User: A lysine on one helix of the target sits where the starting binder's acidic, polar and hydrophobic side chains meet. The target is the addiction module toxin RelE from Campylobacterota, and the design is an 85-residue minibinder.

Target sequence: MAKIEYIPNFAKKIKKLNKKNKNLLNDIKELVKVLEKEPTTGIFLGNDIYKIRIANSSKHIGKRGGFRVITYYVDENEIIYLIEMYEKNSIENISIKKLTEIIEKEIINN

Starting binder: SELEKEMEEILKKMLKKLQADPNAKKSAINVDEALLAEGDDPFGSIKVLLMMFGENPVFKEVYGKYKDKIEKLMKEHAEEEAKKQ

Backbone model:
């Protein structure tokens, strides 16, 4: 099973989201269970980056309107990095360029 | 609040110990003090750290040194929040 790693950018985002979403950490725990069994869960965006839609259980919002979680997975290492998280309304399309910059800073050049 | 200041101080000490510990980096504990940025929620921060690293042996050793104080502050904070309801 693949190992989950959290990066600083992700930690900051879930801390901020947790202020307004009391059940957020449980939503993340459920996602982690899915990812450990299926590391490529979600929509492939290229550059080993995936986007996953999850429900917002705190507000009773389904996957369509809930959160987006961005992962980085390189099969060679069997490590799934959780890199970014946001609500549908706050960031509609985070760019691959921005995601790549985060990955280089916090994973590759760390 | 006084509870938030006490928790923030404890978290700063914990993060400093984790950042200085070469075993923490080898164990994939990657945290920075930005988690405690200005106007911050230290009670939210500790919940996030426990979710992310609570079962990590390196984290557990450092956390164990402050566990009693942290749990006391979390209980007192929860009681204060309940009174505001």
């Amino acid at each position: 099973m693949a190992k989950i790693e959290y990066i600083p950018n992700f930690a900051k985002k879930i801390k901020k989201l947790n202020k307004k979403n009391k059940n957020l950490l449980n939503d993340i725990k459920e996602l982690v269970k899915v990812l450990e069994k299926e590391p490529t869960t979600g929509i492939f965006l290229g550059n080993d980056i995936y986007k996953i839609r999850i429900a917002n259980s705190s507000k009773h919002i389904g996957k369509r309107g809930g959160f987006r979680v961005i992962t980085y997975y390189v099969d060679e290492n069997e490590i799934i990095y959780l890199i970014e998280m946001y609500e549908k309304n706050s960031i509609e399309n985070i760019s691959i360029k921005k995601l790549t910059e985060i990955i280089e800073k916090e994973i590759i050049n760390n | 609040s006084e509870l938030e200041k006490e928790m923030e101080e404890i978290l700063k000490k914990m993060l400093k110990k984790l950042q200085a510990d070469p075993n923490a980096k080898k164990s994939a504990i990657n945290v920075d003090e930005a988690l405690l940025a200005e106007g911050d929620d230290p009670f939210g921060s500790i919940k996030v750290l426990l979710m992310m690293f609570g079962e990590n042996p390196v984290f557990k050793e450092v956390y164990g040194k402050y566990k009693d104080k942290i749990e006391k502050l979390m209980k007192e904070h929860a009681e204060e929040e309940a009174k505001k309801q």

How do they fit together?

Model: Every structure and outcome here is a computed prediction, with no experimental check. That lysine, target Lys15, forms a salt bridge with binder Asp40 and hydrogen bonds with binder Ser45 and the backbone of Leu35. The binder's second helix lies along target Pro8, Ala11 and Lys12, while its third covers a hydrophobic patch including Tyr6, Ile14, Leu25 and Ile28. Each round mutates the best binder so far, called the parent.

User: Binder Gly44, in the third helix, has no steady contact with the target. What does Gly44Lys do?

Model: It is predicted to weaken binding, and the model cannot place the variant reliably. The new positive charge may be unwelcome near target Lys19 and Lys22.

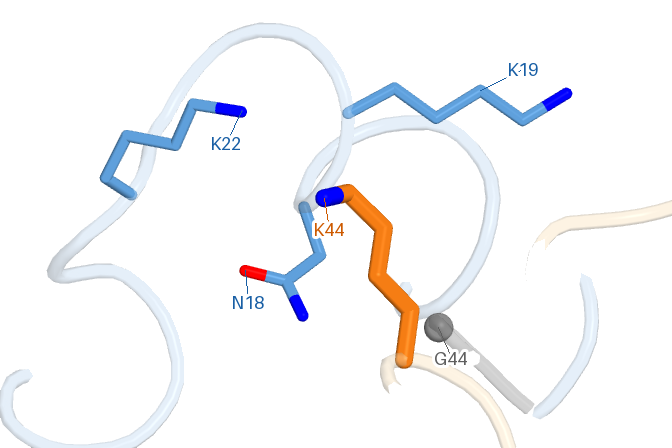
Gly44Lys, with the old residue in gray, the new one in orange, and target Asn18, Lys19 and Lys22 in blue. Here and below, any dashes link polar atoms that lie close in one sampled model; only those that persist from model to model count as bonds in the text.

User: Further along that helix, Met51 rests against target Tyr6, Leu25 and Ile28. What about Met51Gln?

Model: Predicted binding is weaker, with no dependable bound arrangement. Glutamine is close to methionine in size, but its amide probably loses water without finding a partner on this hydrophobic patch.

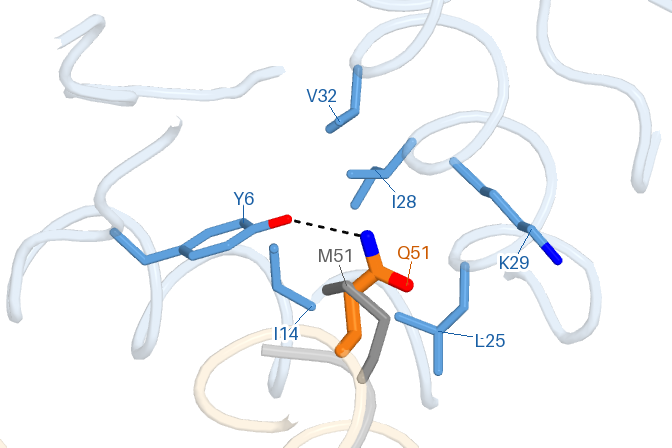
Met51Gln beside target Tyr6, Ile14, Leu25 and Ile28.

User: Gly39Thr/Ser45Tyr changes a loop glycine with no steady target contact and the third-helix serine that hydrogen bonds to target Lys15. How does it fare?

Model: The pair is expected to reduce affinity, and its placement is uncertain. Tyrosine could crowd the lysine, or the loop could need glycine's flexibility; the two effects cannot be separated.

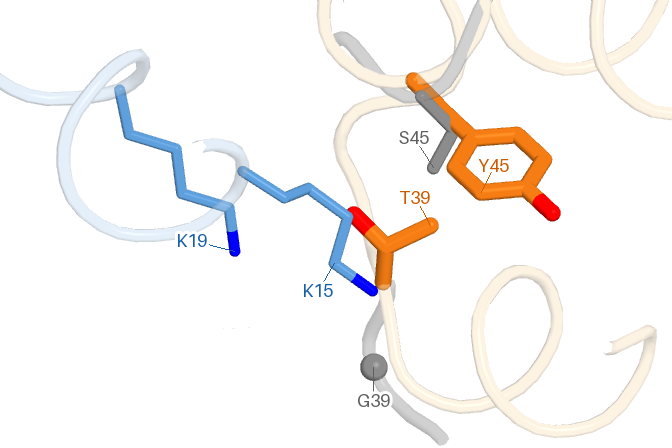
Gly39Thr/Ser45Tyr with target Lys15 and Lys19.

User: And Asn30Met/Asp41Leu? Asn30, in the second helix, touches target Pro8, and the loop's Asp41 grazes target Lys15 and Lys19.

Model: This variant is less likely to bind, by the model, and yields no trustworthy complex. Removing an acid near two lysines may cost some attraction, though either mutation could be responsible.

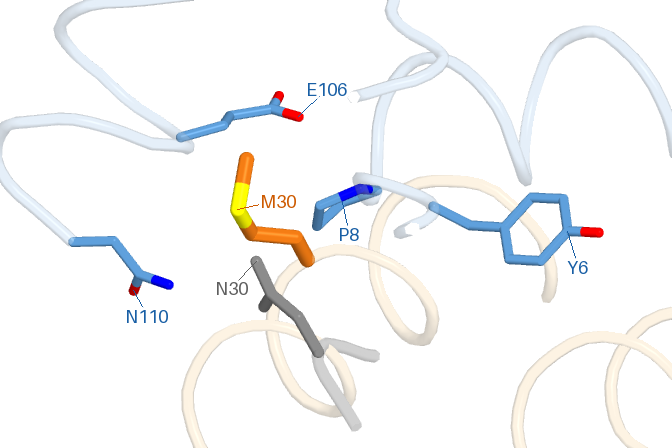
Asn30Met, laid onto the parent's pose, with target Tyr6, Pro8, Glu106 and Asn110.

User: Ala28, in the second helix, lies against target Glu5. What happens with Ala28Glu?

Model: Predicted binding is about the same, so the parent stays. The glutamate still touches target Glu5 despite their like charges. Perhaps water screens the repulsion there.

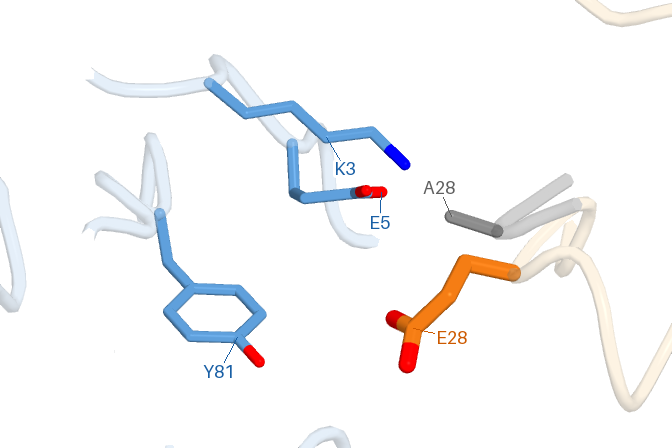
Ala28Glu near target Lys3, Glu5 and Tyr81.

User: Leu35, in the same helix, contacts target Ala11 and Lys15, with a backbone hydrogen bond to the lysine. How does Leu35Ile compare?

Model: It is expected to reduce affinity, and no clear docking emerges. Isoleucine branches right beside the backbone, which may suit both the helix and this surface less well.

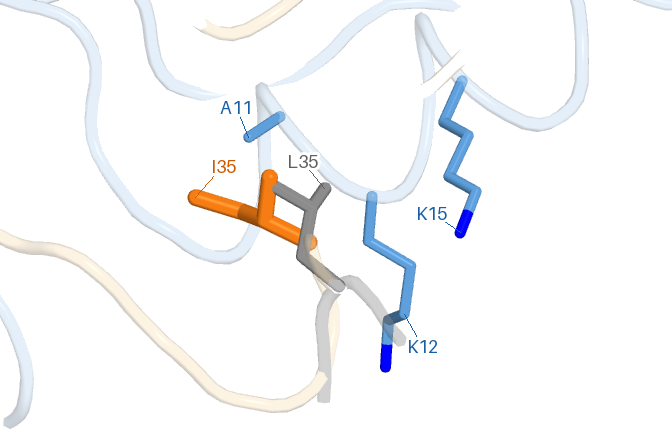
Leu35Ile with target Ala11, Lys12 and Lys15.

User: Val48, in the third helix, sits against target Ile14 and Lys15. What does Val48Leu give?

Model: Weaker predicted binding, without a reliable pose. Leucine is also hydrophobic but reaches further, possibly too far for the space.

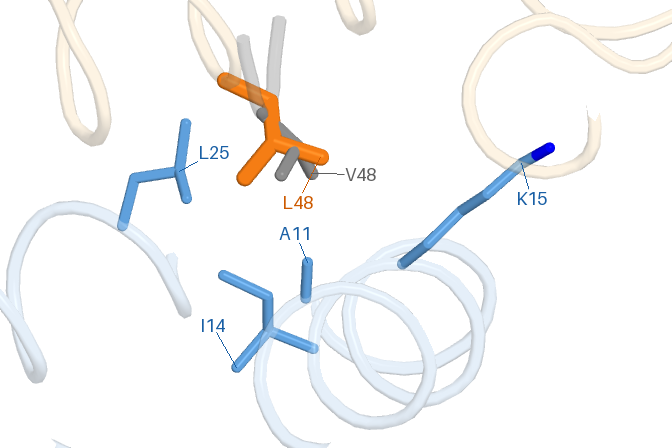
Val48Leu among target Ala11, Ile14, Lys15 and Leu25.

User: What if that same valine takes a more flexible side chain, as in Val48Met?

Model: That is also predicted to weaken binding, again leaving the placement unresolved. Both longer replacements fall short, suggesting that the position prefers a compact side chain.

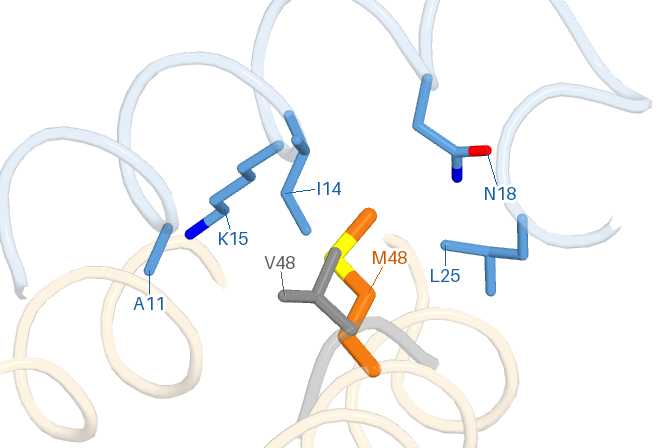
Val48Met among target Ile14, Lys15, Asn18 and Leu25.

User: Leu36, in the second helix, only brushes target Lys15. What about Leu36Pro?

Model: By the model it is less likely to bind, and its contacts cannot be read with confidence. Proline lacks the backbone hydrogen a helix uses, so it may distort the turn carrying binder Leu35.

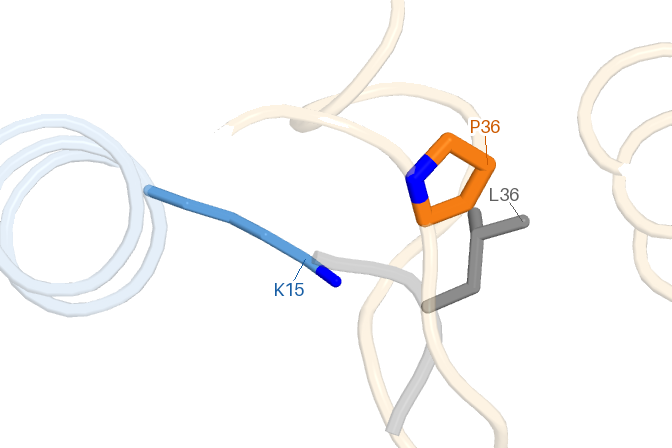
Leu36Pro, laid onto the parent's pose, with target Lys15.

User: Asn30Lys/Leu35Phe replaces the asparagine on target Pro8 and the leucine on target Ala11 and Lys15. What is the result?

Model: Predicted binding is much stronger, and this becomes the parent. Lys30 and Phe35 keep those contacts, including the backbone hydrogen bond. Binder Val48 trades target Lys15 for Asn18 and Leu25, and binder Ser45 lets go of Lys15. The aromatic ring may cover the target helix more fully, and Lys30 may benefit from nearby target Glu5 and Glu106, but neither mutation can be credited alone.

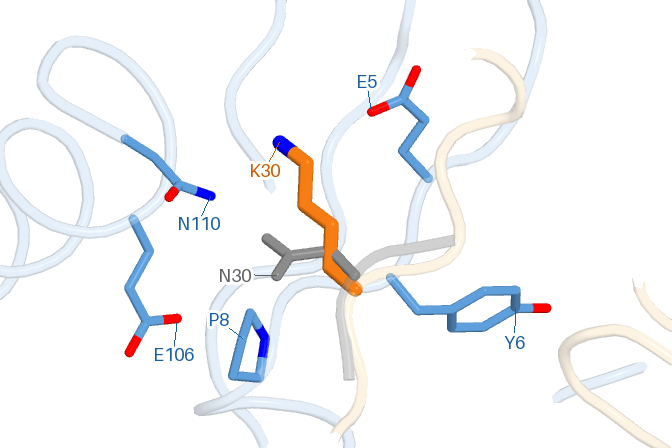
Asn30Lys with target Glu5, Pro8, Glu106 and Asn110.

User: In this parent, Leu36 still just grazes target Lys15. What does Leu36Gly do?

Model: It is expected to reduce affinity. Gly36 makes no steady contact, and binder Phe35 loses its backbone hydrogen bond to target Lys15. Glycine and proline both tend to destabilize helices, so this position probably supports the local fold.

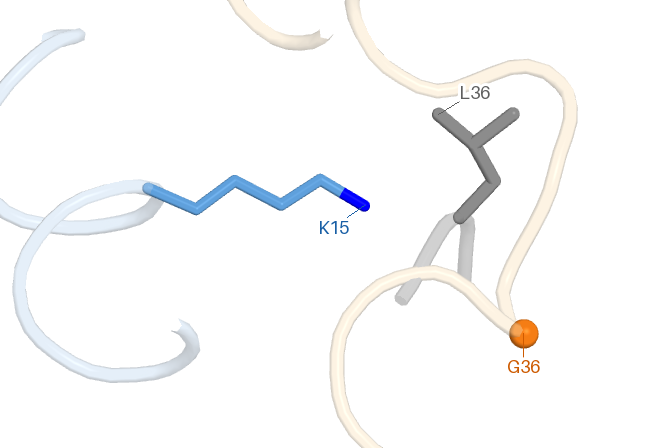
Leu36Gly with target Lys15.

User: Met52, in the third helix, leans on target Tyr6 and Ala11. How about Met52Leu?

Model: The mutation is predicted to weaken binding. Leucine keeps both partners and binder Phe53 gains contact with target Tyr6, but binder Met51 loses that tyrosine and binder Val48 loses target Leu25. A branched side chain may disturb how its neighbours settle.

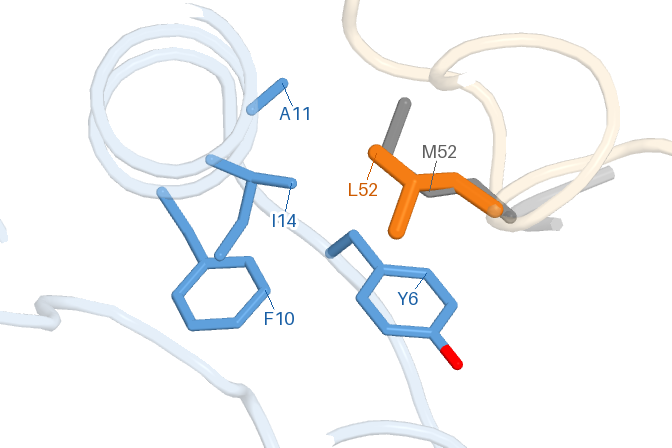
Met52Leu beside target Tyr6, Phe10, Ala11 and Ile14.

User: And Lys30Glu/Phe53Met? Lys30 touches target Pro8, while Phe53, in the third helix, skims target Tyr6.

Model: Predicted binding is far weaker. Glu30 stays on the proline, but Met53 has no steady contact, binder Phe35 loses target Ala11, and binder Val48 loses target Asn18. Reversing a charge near the target's glutamates and removing the ring could both contribute.

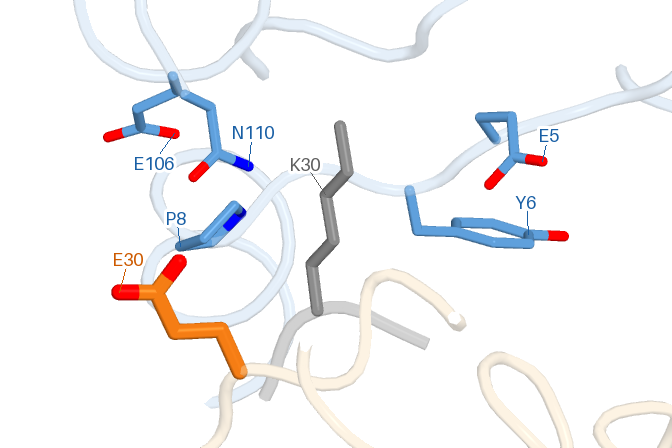
Lys30Glu with target Glu5, Tyr6, Pro8 and Glu106.

User: Ala34Asp/Met52Gln alters a second-helix alanine that now lightly touches target Lys15, and the methionine on target Tyr6 and Ala11. What follows?

Model: The pair is expected to reduce affinity greatly, and the binder shifts. Asp34 finds no steady partner, while Gln52 touches target Tyr6 and hydrogen bonds to its backbone and to target Glu5. Binder Ile29 reaches target Tyr6 and Ile7, and binder Asp41 hydrogen bonds to target Asn18. However, binder Lys30 leaves target Pro8, and binder Phe35 no longer lies against target Ala11 and Lys15. The new bonds apparently do not repay the lost packing, whichever mutation drives the shift.

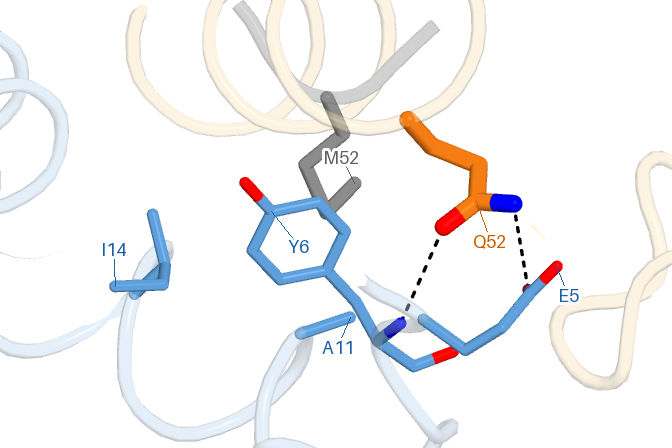
Met52Gln with target Glu5, Tyr6, Ala11 and Ile14.

User: What about Val48Ile/Met52Leu? Val48 now contacts target Ile14, Asn18 and Leu25, and Met52 contacts target Tyr6 and Ala11.

Model: It is less likely to bind, by the model. Ile48 swaps target Leu25 for Lys15, Leu52 keeps the methionine's partners, and binder Met51 again loses target Tyr6. Met52Leu alone is also unfavourable, so isoleucine offers no rescue, though its own effect is unclear.

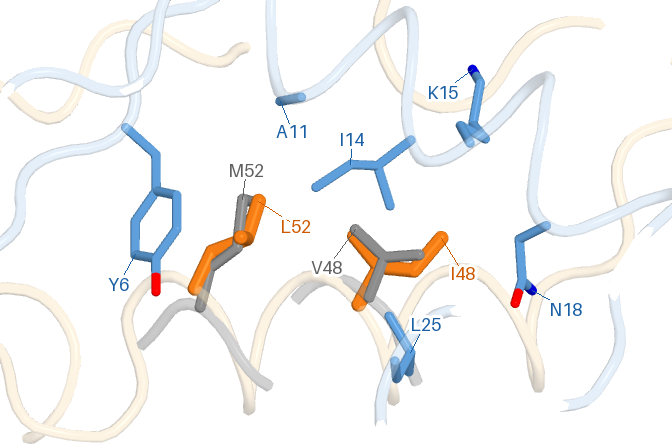
Val48Ile/Met52Leu with target Tyr6, Ile14, Lys15 and Leu25.

User: What does Lys30Glu do by itself, replacing the lysine on target Pro8?

Model: It is predicted to weaken binding, although Glu30 keeps the proline contact and adds a hydrogen bond to target Asn110. Repulsion from the nearby target glutamates is a plausible cause. The drop is smaller than with Lys30Glu/Phe53Met, suggesting that Phe53Met adds to that loss.

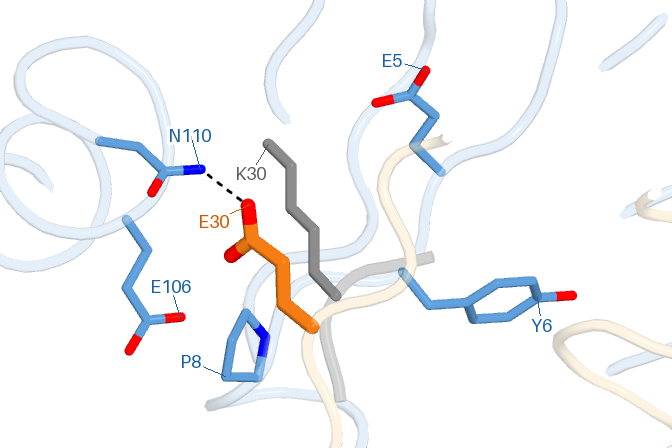
Lys30Glu with target Glu5, Pro8, Glu106 and Asn110.

User: Val31, in the second helix, has no steady target contact. How does Val31Ile fare?

Model: It is expected to enhance affinity and is carried into the parent. Ile31 has no steady contact either, while binder Asp40 loses its packing against target Lys15 and binder Val48 loses target Leu25. The contacts do not explain the gain.

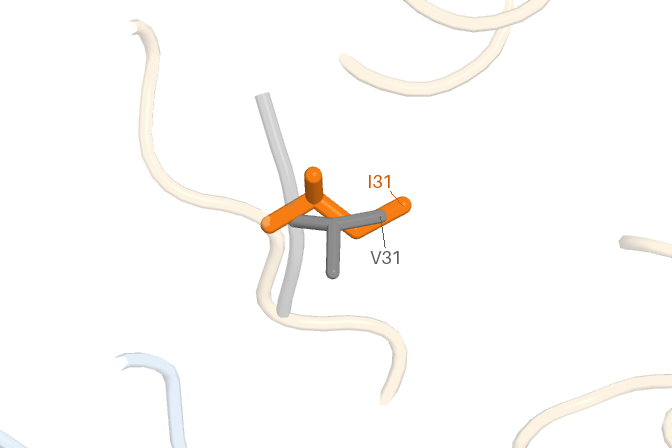
Val31Ile, with no target residue near enough to draw.

User: Its neighbour Asp32 now makes only glancing contact with target Pro8. What about Asp32Leu?

Model: It is predicted to strengthen binding greatly, and it is kept. Leu32 has no steady target contact, but the binder shifts. Binder Ile31 now meets target Tyr6 and Ile7, and binder Lys25 forms a salt bridge with target Glu5. Binder Ala28 and Lys30 leave target Glu5 and Pro8, respectively, and binder Phe35 loses its backbone hydrogen bond. The benefit seems indirect: leucine favours a helix more than aspartate does, and removing the charge may let this helix settle differently.

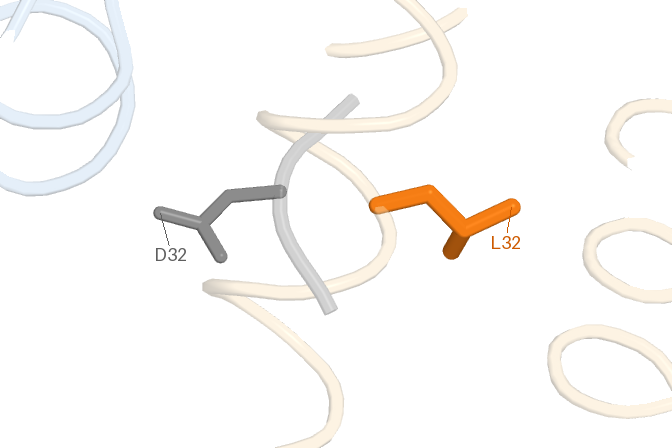
Asp32Leu, with the old binder laid onto the new pose and no target residue near enough to draw.

User: Which design is best overall?

Model: The one carrying Asn30Lys/Val31Ile/Asp32Leu/Leu35Phe. Its predicted binding is much stronger than the starting binder's, and the model is confident in its interface.

Final binder: SELEKEMEEILKKMLKKLQADPNAKKSAIKILEAFLAEGDDPFGSIKVLLMMFGENPVFKEVYGKYKDKIEKLMKEHAEEEAKKQ

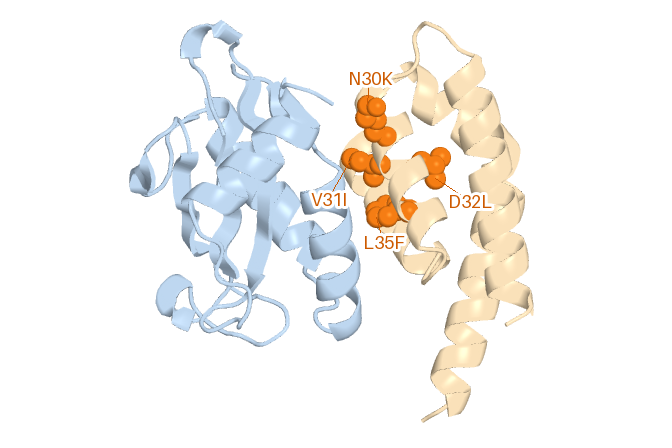
The final complex, with the target in pale blue, the binder in pale orange, and side chains that differ from the start as orange spheres.

User: What does this target want from a binder?

Model: The predictions favour a hydrophobic face built from two helices. On one, binder Ile31 covers target Tyr6, Ile7, Pro8 and Ala11, and the ring of binder Phe35 lies over target Ala11, Lys12 and Lys15. On the other, compact Val48 meets target Ile14 and Lys15, flexible Met51 reaches target Leu25, Ile28 and Lys29, and Met52 fits against target Tyr6, Phe10, Ala11 and Ile14.

Around that face, they favour complementary polar groups. Binder Glu38, Asp40 and Ser45 engage target Lys15, while binder Lys25 and Ser27 engage target Glu5. Binder position 30, which ends up against target Asn110, does better with lysine than with glutamate, and leucine suits binder positions 32 and 36 despite little direct contact.

In the binder, the predictions argue against longer side chains at 48, glutamine at 51, leucine at 52, isoleucine at 35, lysine at 44, and glycine or proline at 36. They also suggest that an extra hydrogen bond is a poor trade when it comes with lost hydrophobic packing or an ill-suited charge.